# Fitting a minibinder to a greasy patch with a charged rim

This site, on a polyketide cyclase from Halobacteria, posed a mixed chemical problem. A loop of prolines, leucine and phenylalanine ran into a helix that displayed isoleucine and tryptophan beside lysines, arginines and glutamates. A binder had to cover the nonpolar surface without stranding the neighboring charges away from water or a partner. All structures and outcomes described here were predicted by computation, and none was measured in an experiment.

Target sequence: MREVTVSRTIDVSPATLQKRLDPATIIEAEGSFTVVDIDEDETTGATTVVASGPGMQLPLEFEEREDAIYYTQAGEQGPFSHMETWLEFESMAERMQGQDQQQGRQQDPQQQHSQTHLTLRSAVSLAAPLPFGDRIAAWKRKGELQRALETFAEELE

Starting minibinder, 94 residues: SDDDDDRLSASQLAFIRDQWFSAFRRAMSNGNADLVAKLEVALERFFDAVIEQEAKDAKDGKDDKDDKDRSAAEVERVRELNREMRERMRRLLQ

Predicted starting complex, target first:
């Protein structure tokens, strides 16, 4: 299993950004699958999504968390033997407190609370029995996450 | 993670190609439609990743003409490999 991580600053507050990022927006921003079904379980708060791509469906389970969104491939139907993804929302103000000193730029403290450091992290294994399968899966996955971040920045700022 | 750790050498690519066809032939012979679909999707996603990475490399800073020519040649070699593998796959499906 291989893990990939990408991140970007998005000029929207964490709460607003997390509210705008529904499962269909997230999956379609990755650029490989189209959402064809969504079912929310009001009892558990879990959301089941079916995405469709060339030659394969990708069933997913989404879970809303405090300052995060989590999803995973449901079962063995899909391009992965294992896939988990985290979207992690951190305000720029909170991030700056977790690092030493801001360098070379003066930022308005209110602007730091209105900006998100969004991190996408995914752990993947390839379903097909190929040599270097985890590297193959991680390579495409990183591109999907980078594309999603670009789309979020273009459409949600 | 480190981009160099994710790239595959020419010999690794040839090994993946050979192993893919071996697995695909076995899955077809066994009537394992699920594995056939997984192999086809894995191949498509792999080629997409290679082409997308090479296009990104060309955009992000191949300032030297020789580097740009080499990048374009790499993309074309991958596309030729994709066409070759698809043609061989069609023959196996006869």
């Amino acid at each position: 299993m291989r893990e990939v991580t990408v991140s970007r600053t998005i000029d929207v507050s964490p709460a607003t950004l997390q509210k705008r990022l529904d499962p269909a927006t997230i999956i379609e921003a990755e650029g490989s699958f189209t959402v064809v079904d969504i079912d929310e379980d009001e009892t558990t708060g879990a959301t089941t999504v079916v995405a469709s791509g060339p030659g394969m469906q990708l069933p997913l389970e989404f879970e809303e968390r405090e300052d995060a969104i989590y999803y995973t491939q449901a079962g063995e139907q899909g391009p992965f033997s294992h896939m988990e993804t985290w979207l992690e929302f951190e305000s720029m103000a909170e991030r700056m407190q977790g690092q030493d000193q801001q360098q070379g730029r003066q930022q308005d403290p209110q602007q730091q609370h209105s900006q998100t450091h969004l991190t996408l992290r995914s752990a993947v294994s390839l379903a097909a029995p190929l040599p270097f399968g985890d590297r193959i899966a991680a390579w495409k996955r990183k591109g999907e996450l980078q594309r999603a971040l670009e789309t979020f920045a273009e459409e949600l700022e | 993670s480190d981009d160099d750790d994710d790239r595959l050498s020419a010999s690794q690519l040839a090994f993946i190609r050979d192993q893919w066809f071996s697995a695909f032939r076995r899955a077809m012979s066994n009537g394992n439609a699920d594995l056939v679909a997984k192999l086809e999707v894995a191949l498509e996603r792999f080629f997409d990743a290679v082409i997308e990475q090479e296009a990104k490399d060309a955009k992000d800073g191949k300032d030297d003409k020789d580097d740009k020519d080499r990048s374009a040649a790499e993309v074309e070699r991958v596309r030729e490999l994709n066409r070759e593998m698809r043609e061989r796959m069609r023959r196996l499906l006869q």

The binder met the site with an acidic N-terminal loop and two helices. Each round was compared with the reference, the best design up to that point.

## The helices along the target surface

Round 1 combined I16L and L39F. The binder's Ile16 had rested against target Phe132 and Ile136, and its Leu39 against target Ala128 and Leu130. The pair was far inferior by the score, and no reliable pose emerged. Altered branching or added bulk may have spoiled a close fit, but neither replacement could be blamed alone.

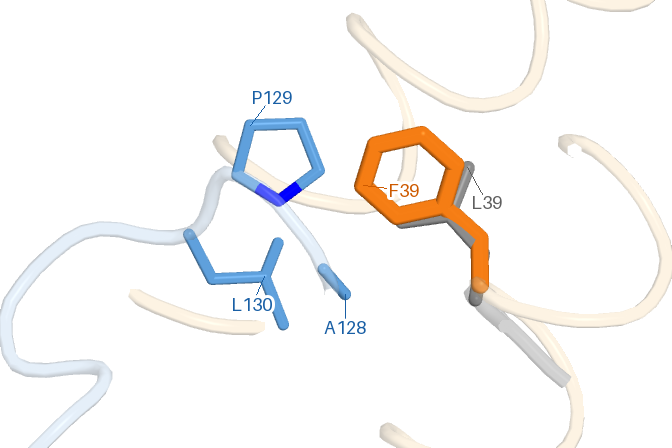
L39F laid onto the earlier pose near target Ala128, Pro129 and Leu130, with the old side chain gray, the new one orange and target residues blue. The close-ups each come from a single predicted structure, whose polar contacts are dashed; the text counts only contacts that most of the models share.

Round 2 made L35I and V41A in helix 2, where Leu35 had touched target Pro129 and Val41 target Met56. By the score, this variant fell far below the reference. It could not be placed with confidence, so a loss of nonpolar packing was only a plausible guess.

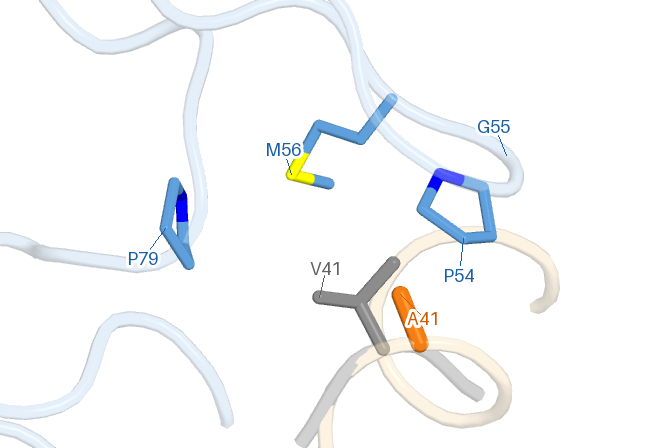
V41A laid onto the earlier pose near target Met56 and Pro79.

Round 3 tried K56Y, at a binder lysine that had hydrogen-bonded to target Gln146. The result was superior by the score and became the reference. Tyr56 lay against Gln146, probably offering a broader, less flexible surface than lysine had. Elsewhere, binder Trp20 gained contact with target Pro131, while contacts with target Ala127 and Ala128 lapsed.

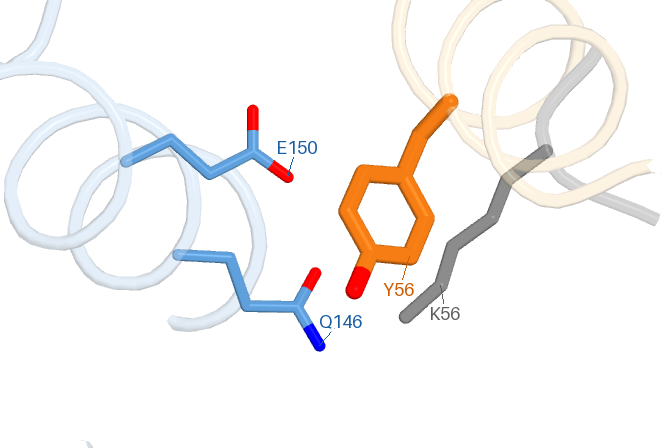
K56Y beside target Gln146 and Glu150.

Round 4 paired R45K with Y56L. Binder Arg45 had leaned on target Pro79 and Lys140 and formed a salt bridge to Glu144, while Tyr56 had covered target Gln146. The variant proved far inferior, and its placement was uncertain. Keeping a positive charge at 45 and a nonpolar side chain at 56 was apparently not enough, though the two effects could not be separated.

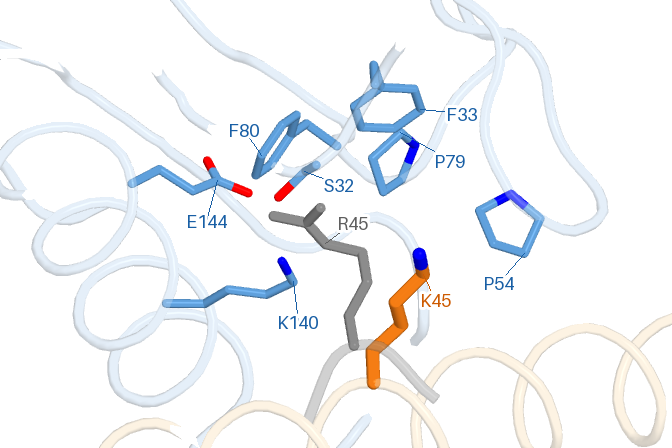
R45K among target Pro79, Phe80, Lys140 and Glu144.

Round 5 brought D6E and R45D, at binder residues that had formed salt bridges with target Arg2 and Glu144, respectively. The score put it far behind the reference. Glu6 now paired with target Lys142 and Asp45 with target Lys140, which lost its bridge to binder Glu52. The new ion pairs seemed merely to have displaced existing ones.

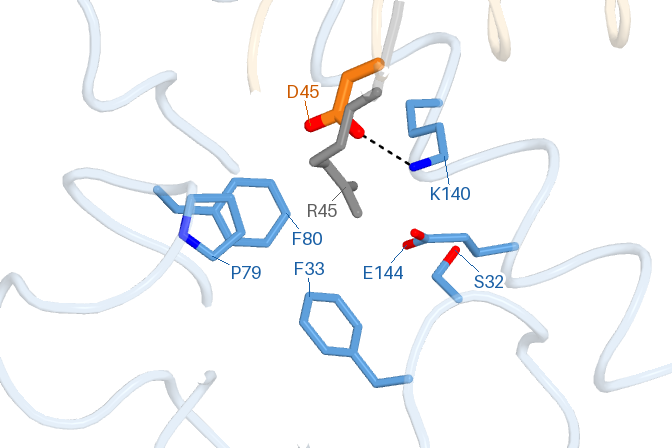
R45D among target Pro79, Phe80, Lys140 and Glu144.

## Around the target's Leu130 and Trp139

Round 6 tested W20Y in helix 1. Trp20 had spanned target Leu126, Leu130, Pro131 and Ile136, with a hydrogen bond to the Pro131 backbone. Tyrosine was far inferior by the score. It kept only Leu130 and Ile136 and lacked the hydrogen bond. The smaller ring presumably could not match the indole's reach or the position of its NH donor.

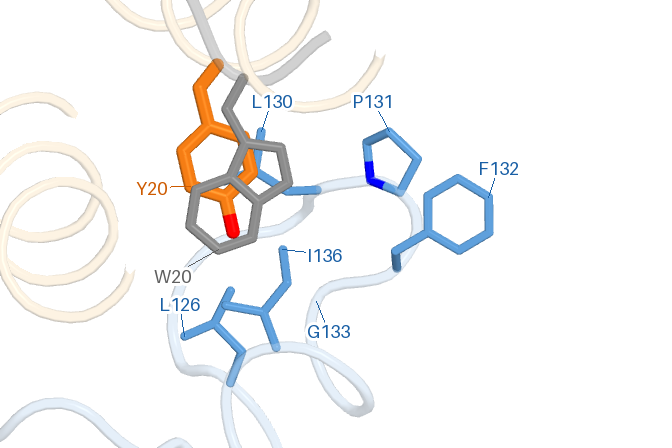
W20Y against target Leu126, Leu130, Pro131 and Ile136.

Round 7 introduced A49W and K59H. Binder Ala49 had sat against target Trp139 and Lys140, and binder Lys59 had paired with target Glu150. This design was inferior by a wide margin, with no dependable pose. An indole may not have fitted in a methyl group's space, and a shorter, mostly neutral histidine may have forfeited the salt bridge.

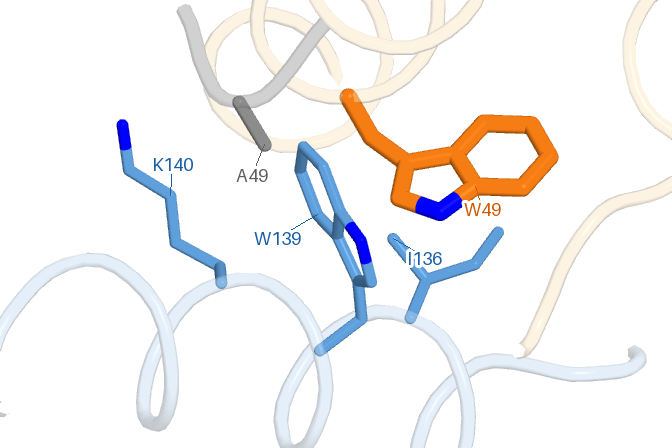
A49W near target Ile136, Trp139 and Lys140.

Round 8 made Q12L, at a helix 1 glutamine that had only grazed target Arg135. The outcome was far inferior by the score. Leu12 reached target Phe132, and other contacts appeared, but binder Leu8 left target Arg135, binder Leu13 left Trp139, and binder Asp3 lost its bridge to Lys142. The leucine may have pulled this end of the binder out of a better arrangement.

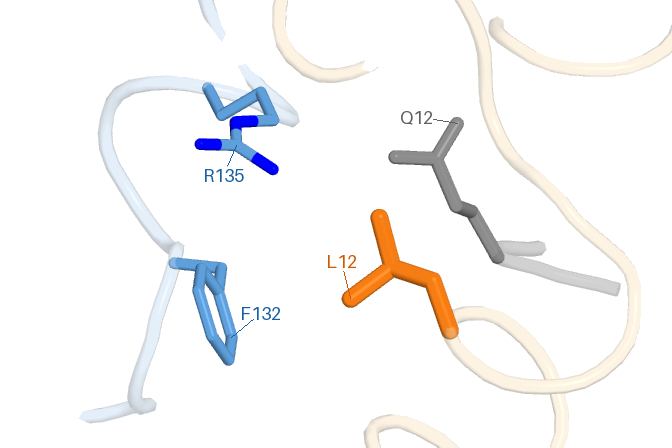
Q12L beside target Phe132 and Arg135.

Round 9 tried Q53Y in helix 2, where the glutamine had lain against target Trp139. By the score it was inferior. Tyr53 still touched Trp139, and binder Leu39 regained target Ala128, so the contacts did not explain the decline.

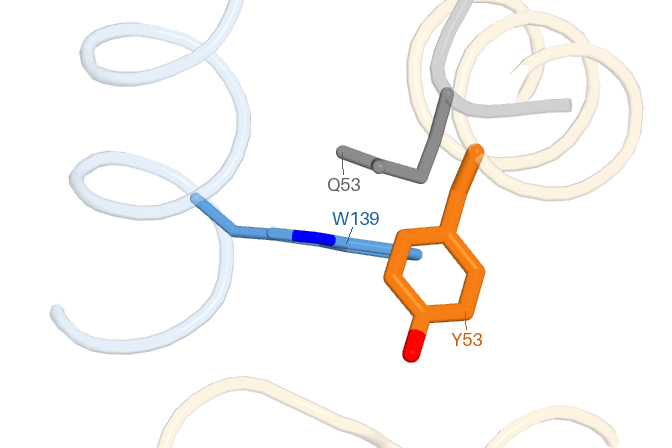
Q53Y next to target Trp139.

Round 10 placed D3Y in the binder's N-terminal loop, where Asp3 had paired with target Lys142. The score was essentially level, and the reference stayed. Tyr3 found no lasting partner, which suggested that the salt bridge had been worth little, as is common for exposed ion pairs on flexible ends.

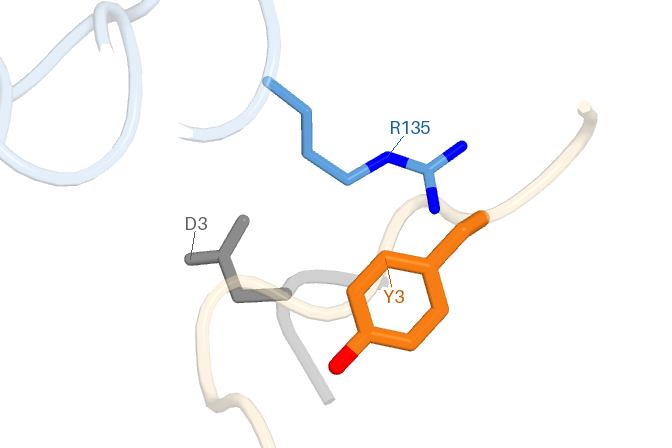
D3Y near target Arg135, with the old binder laid onto the new pose.

Round 11 made F46Y, at a helix 2 ring that had contacted target Ile136 and Trp139. The variant came out far inferior by the score. Tyr46 retained only Ile136. Its hydroxyl probably crowded this nonpolar spot or was costly to remove from water.

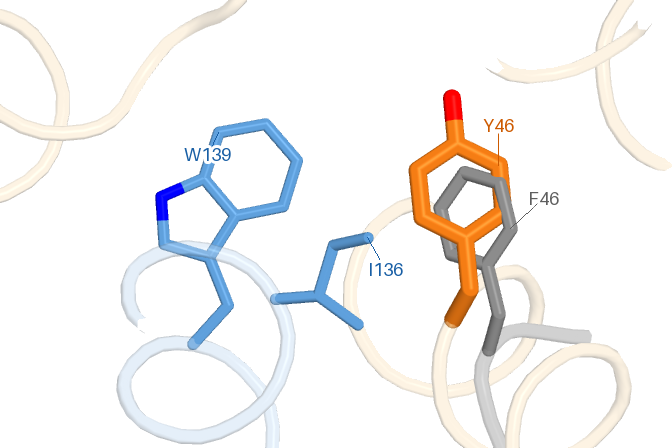
F46Y beside target Ile136 and Trp139.

Round 12 introduced L13P in helix 1, where the leucine had also touched target Trp139. It scored far below the reference. Pro13 made no stable contact, and binder Ile16 lost target Phe132. Proline lacks a backbone NH, so it likely distorted the helix as well as removing the leucine's packing.

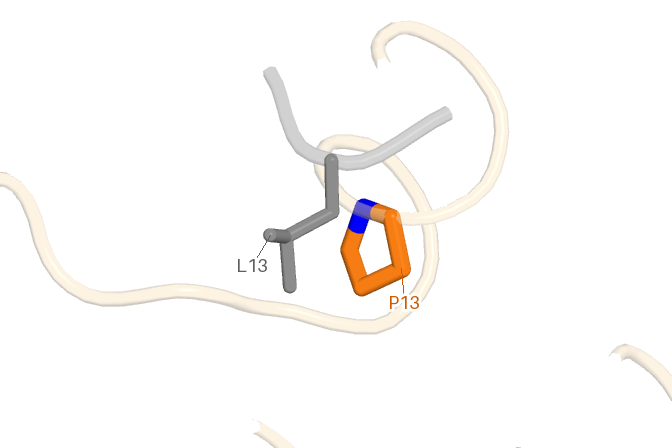
L13P with the old binder laid onto the new pose and no target residue near enough to draw.

## Helix 2 near the target's Met56 and Pro79

Round 13 tested R45A alone. The binder's arginine had bridged to target Glu144 and touched Pro79, while lying close to the like charge of Lys140. Alanine was far inferior by the score. It touched only Lys140, which again lost its bridge to binder Glu52. Arginine's reach and pairing apparently outweighed any repulsion, consistent with the poor showing of the variants carrying lysine or aspartate here.

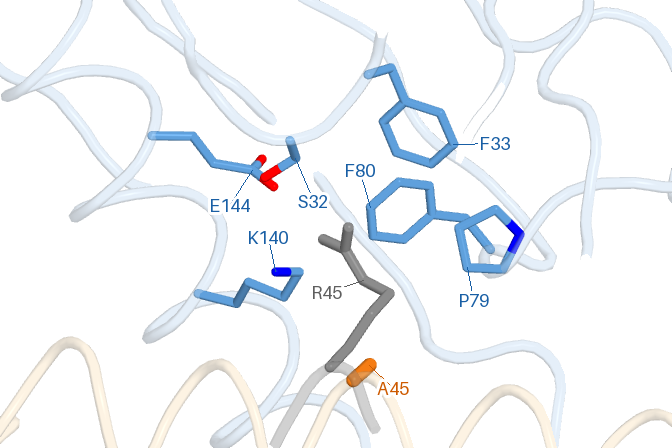
R45A among target Pro79, Phe80, Lys140 and Glu144.

Round 14 combined D5K and V41A. Binder Asp5 had brushed target Arg135, and Val41 had rested on target Met56. Together they were inferior by a large margin. Lys5 had no consistent partner, while Ala41 still reached Met56. Helix 1 gained some contacts, but Leu13 lost target Trp139, and Trp20 lost target Leu126 and its hydrogen bond to Pro131. That rearrangement may have been the cost, and either replacement could have caused it.

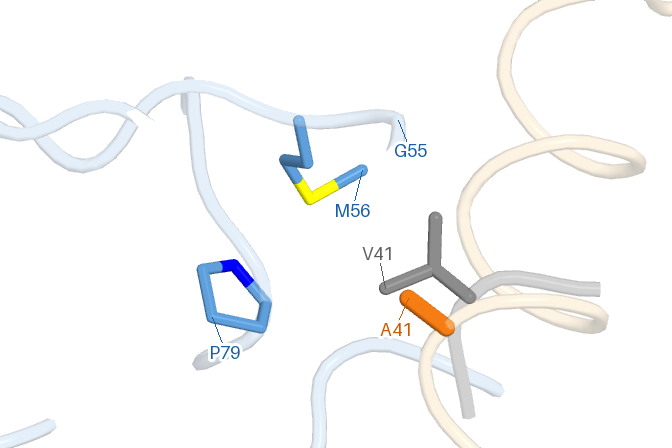
V41A near target Gly55, Met56 and Pro79.

## The binder's N-terminal loop and neighboring helices

Round 15 made L8V and D48K. Leu8 in the binder's loop had lain on target Arg135 and Trp139, while Asp48 in helix 2 had skimmed target Lys140. The design was far inferior by the score and had no trustworthy pose. Valine may have been too short, or the new lysine may have been repelled by Lys140.

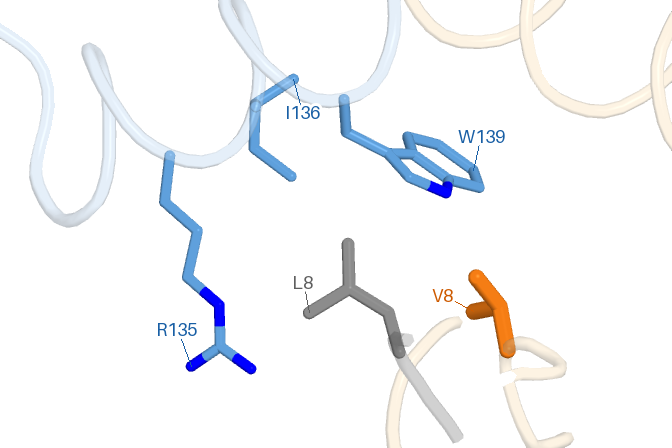
L8V laid onto the earlier pose near target Arg135, Ile136 and Trp139.

Round 16 paired R7E with L8F. Binder Arg7 had made only glancing contact with target Arg135, and Leu8 had touched both Arg135 and Trp139. By the score this variant was superior, and it became the reference. Phe8 kept the leucine's partners and added target Ile136, Glu7 stayed marginal, and binder Asp3 lost its bridge to Lys142. The ring plausibly filled the patch better, and glutamate may have eased repulsion near Arg135, but neither was tested alone.

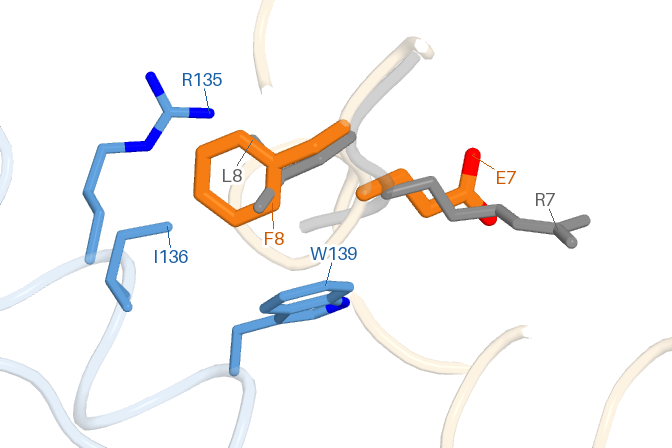
L8F and R7E beside target Arg135, Ile136 and Trp139.

Round 17 applied W20Y to this reference, in which Trp20 still touched target Leu126, Leu130, Pro131 and Ile136 and made its backbone hydrogen bond. The replacement was inferior by the score. Tyr20 held only Leu130, again suggesting that the indole's size and donor mattered.

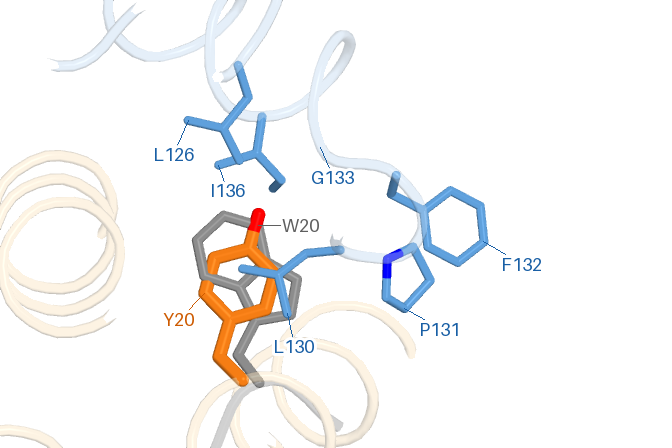
W20Y against target Leu126, Leu130, Pro131 and Ile136.

## The interface as a whole

The best design came from round 16 and carried R7E, L8F and K56Y. It was superior to the start by the score, and its interface was predicted with confidence.

Final sequence: SDDDDDEFSASQLAFIRDQWFSAFRRAMSNGNADLVAKLEVALERFFDAVIEQEAYDAKDGKDDKDDKDRSAAEVERVRELNREMRERMRRLLQ

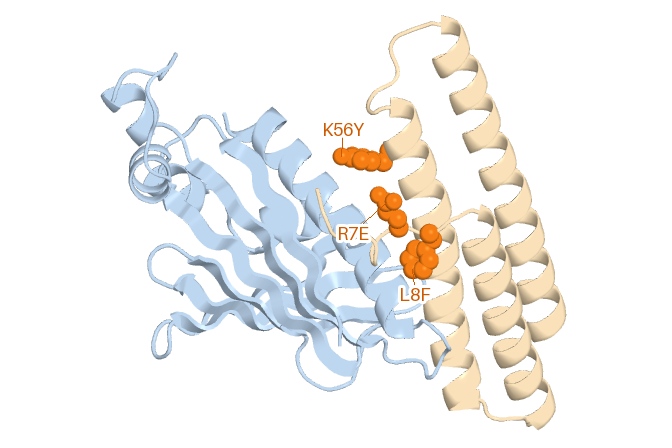
The final complex, with the target pale blue, the binder pale orange and side chains that differ from the start as orange spheres.

The predictions favored a closely fitted nonpolar center. On the binder, that meant tryptophan at 20 to cover the target's loop and bond to its backbone, phenylalanine at 46 against target Ile136, and leucine at 13 against Trp139. Phenylalanine at 8, introduced together with glutamate at 7, extended this surface. Binder Ile16, Leu35, Leu39, Val41 and the small Ala49 completed it, although they were changed only in paired replacements.

At the rim, the predictions favored binder Arg45 facing target Glu144 and binder Tyr56 on target Gln146. The untested binder Glu52 paired with target Lys140 and Arg147, and binder Lys59 with Glu150, whereas the salt bridge from binder Asp3 looked dispensable. The modelling argued against tyrosine at 20, 46 or 53, proline at 13, shortening Arg45, and leucine at 12, where a new nonpolar contact came at the expense of established ones.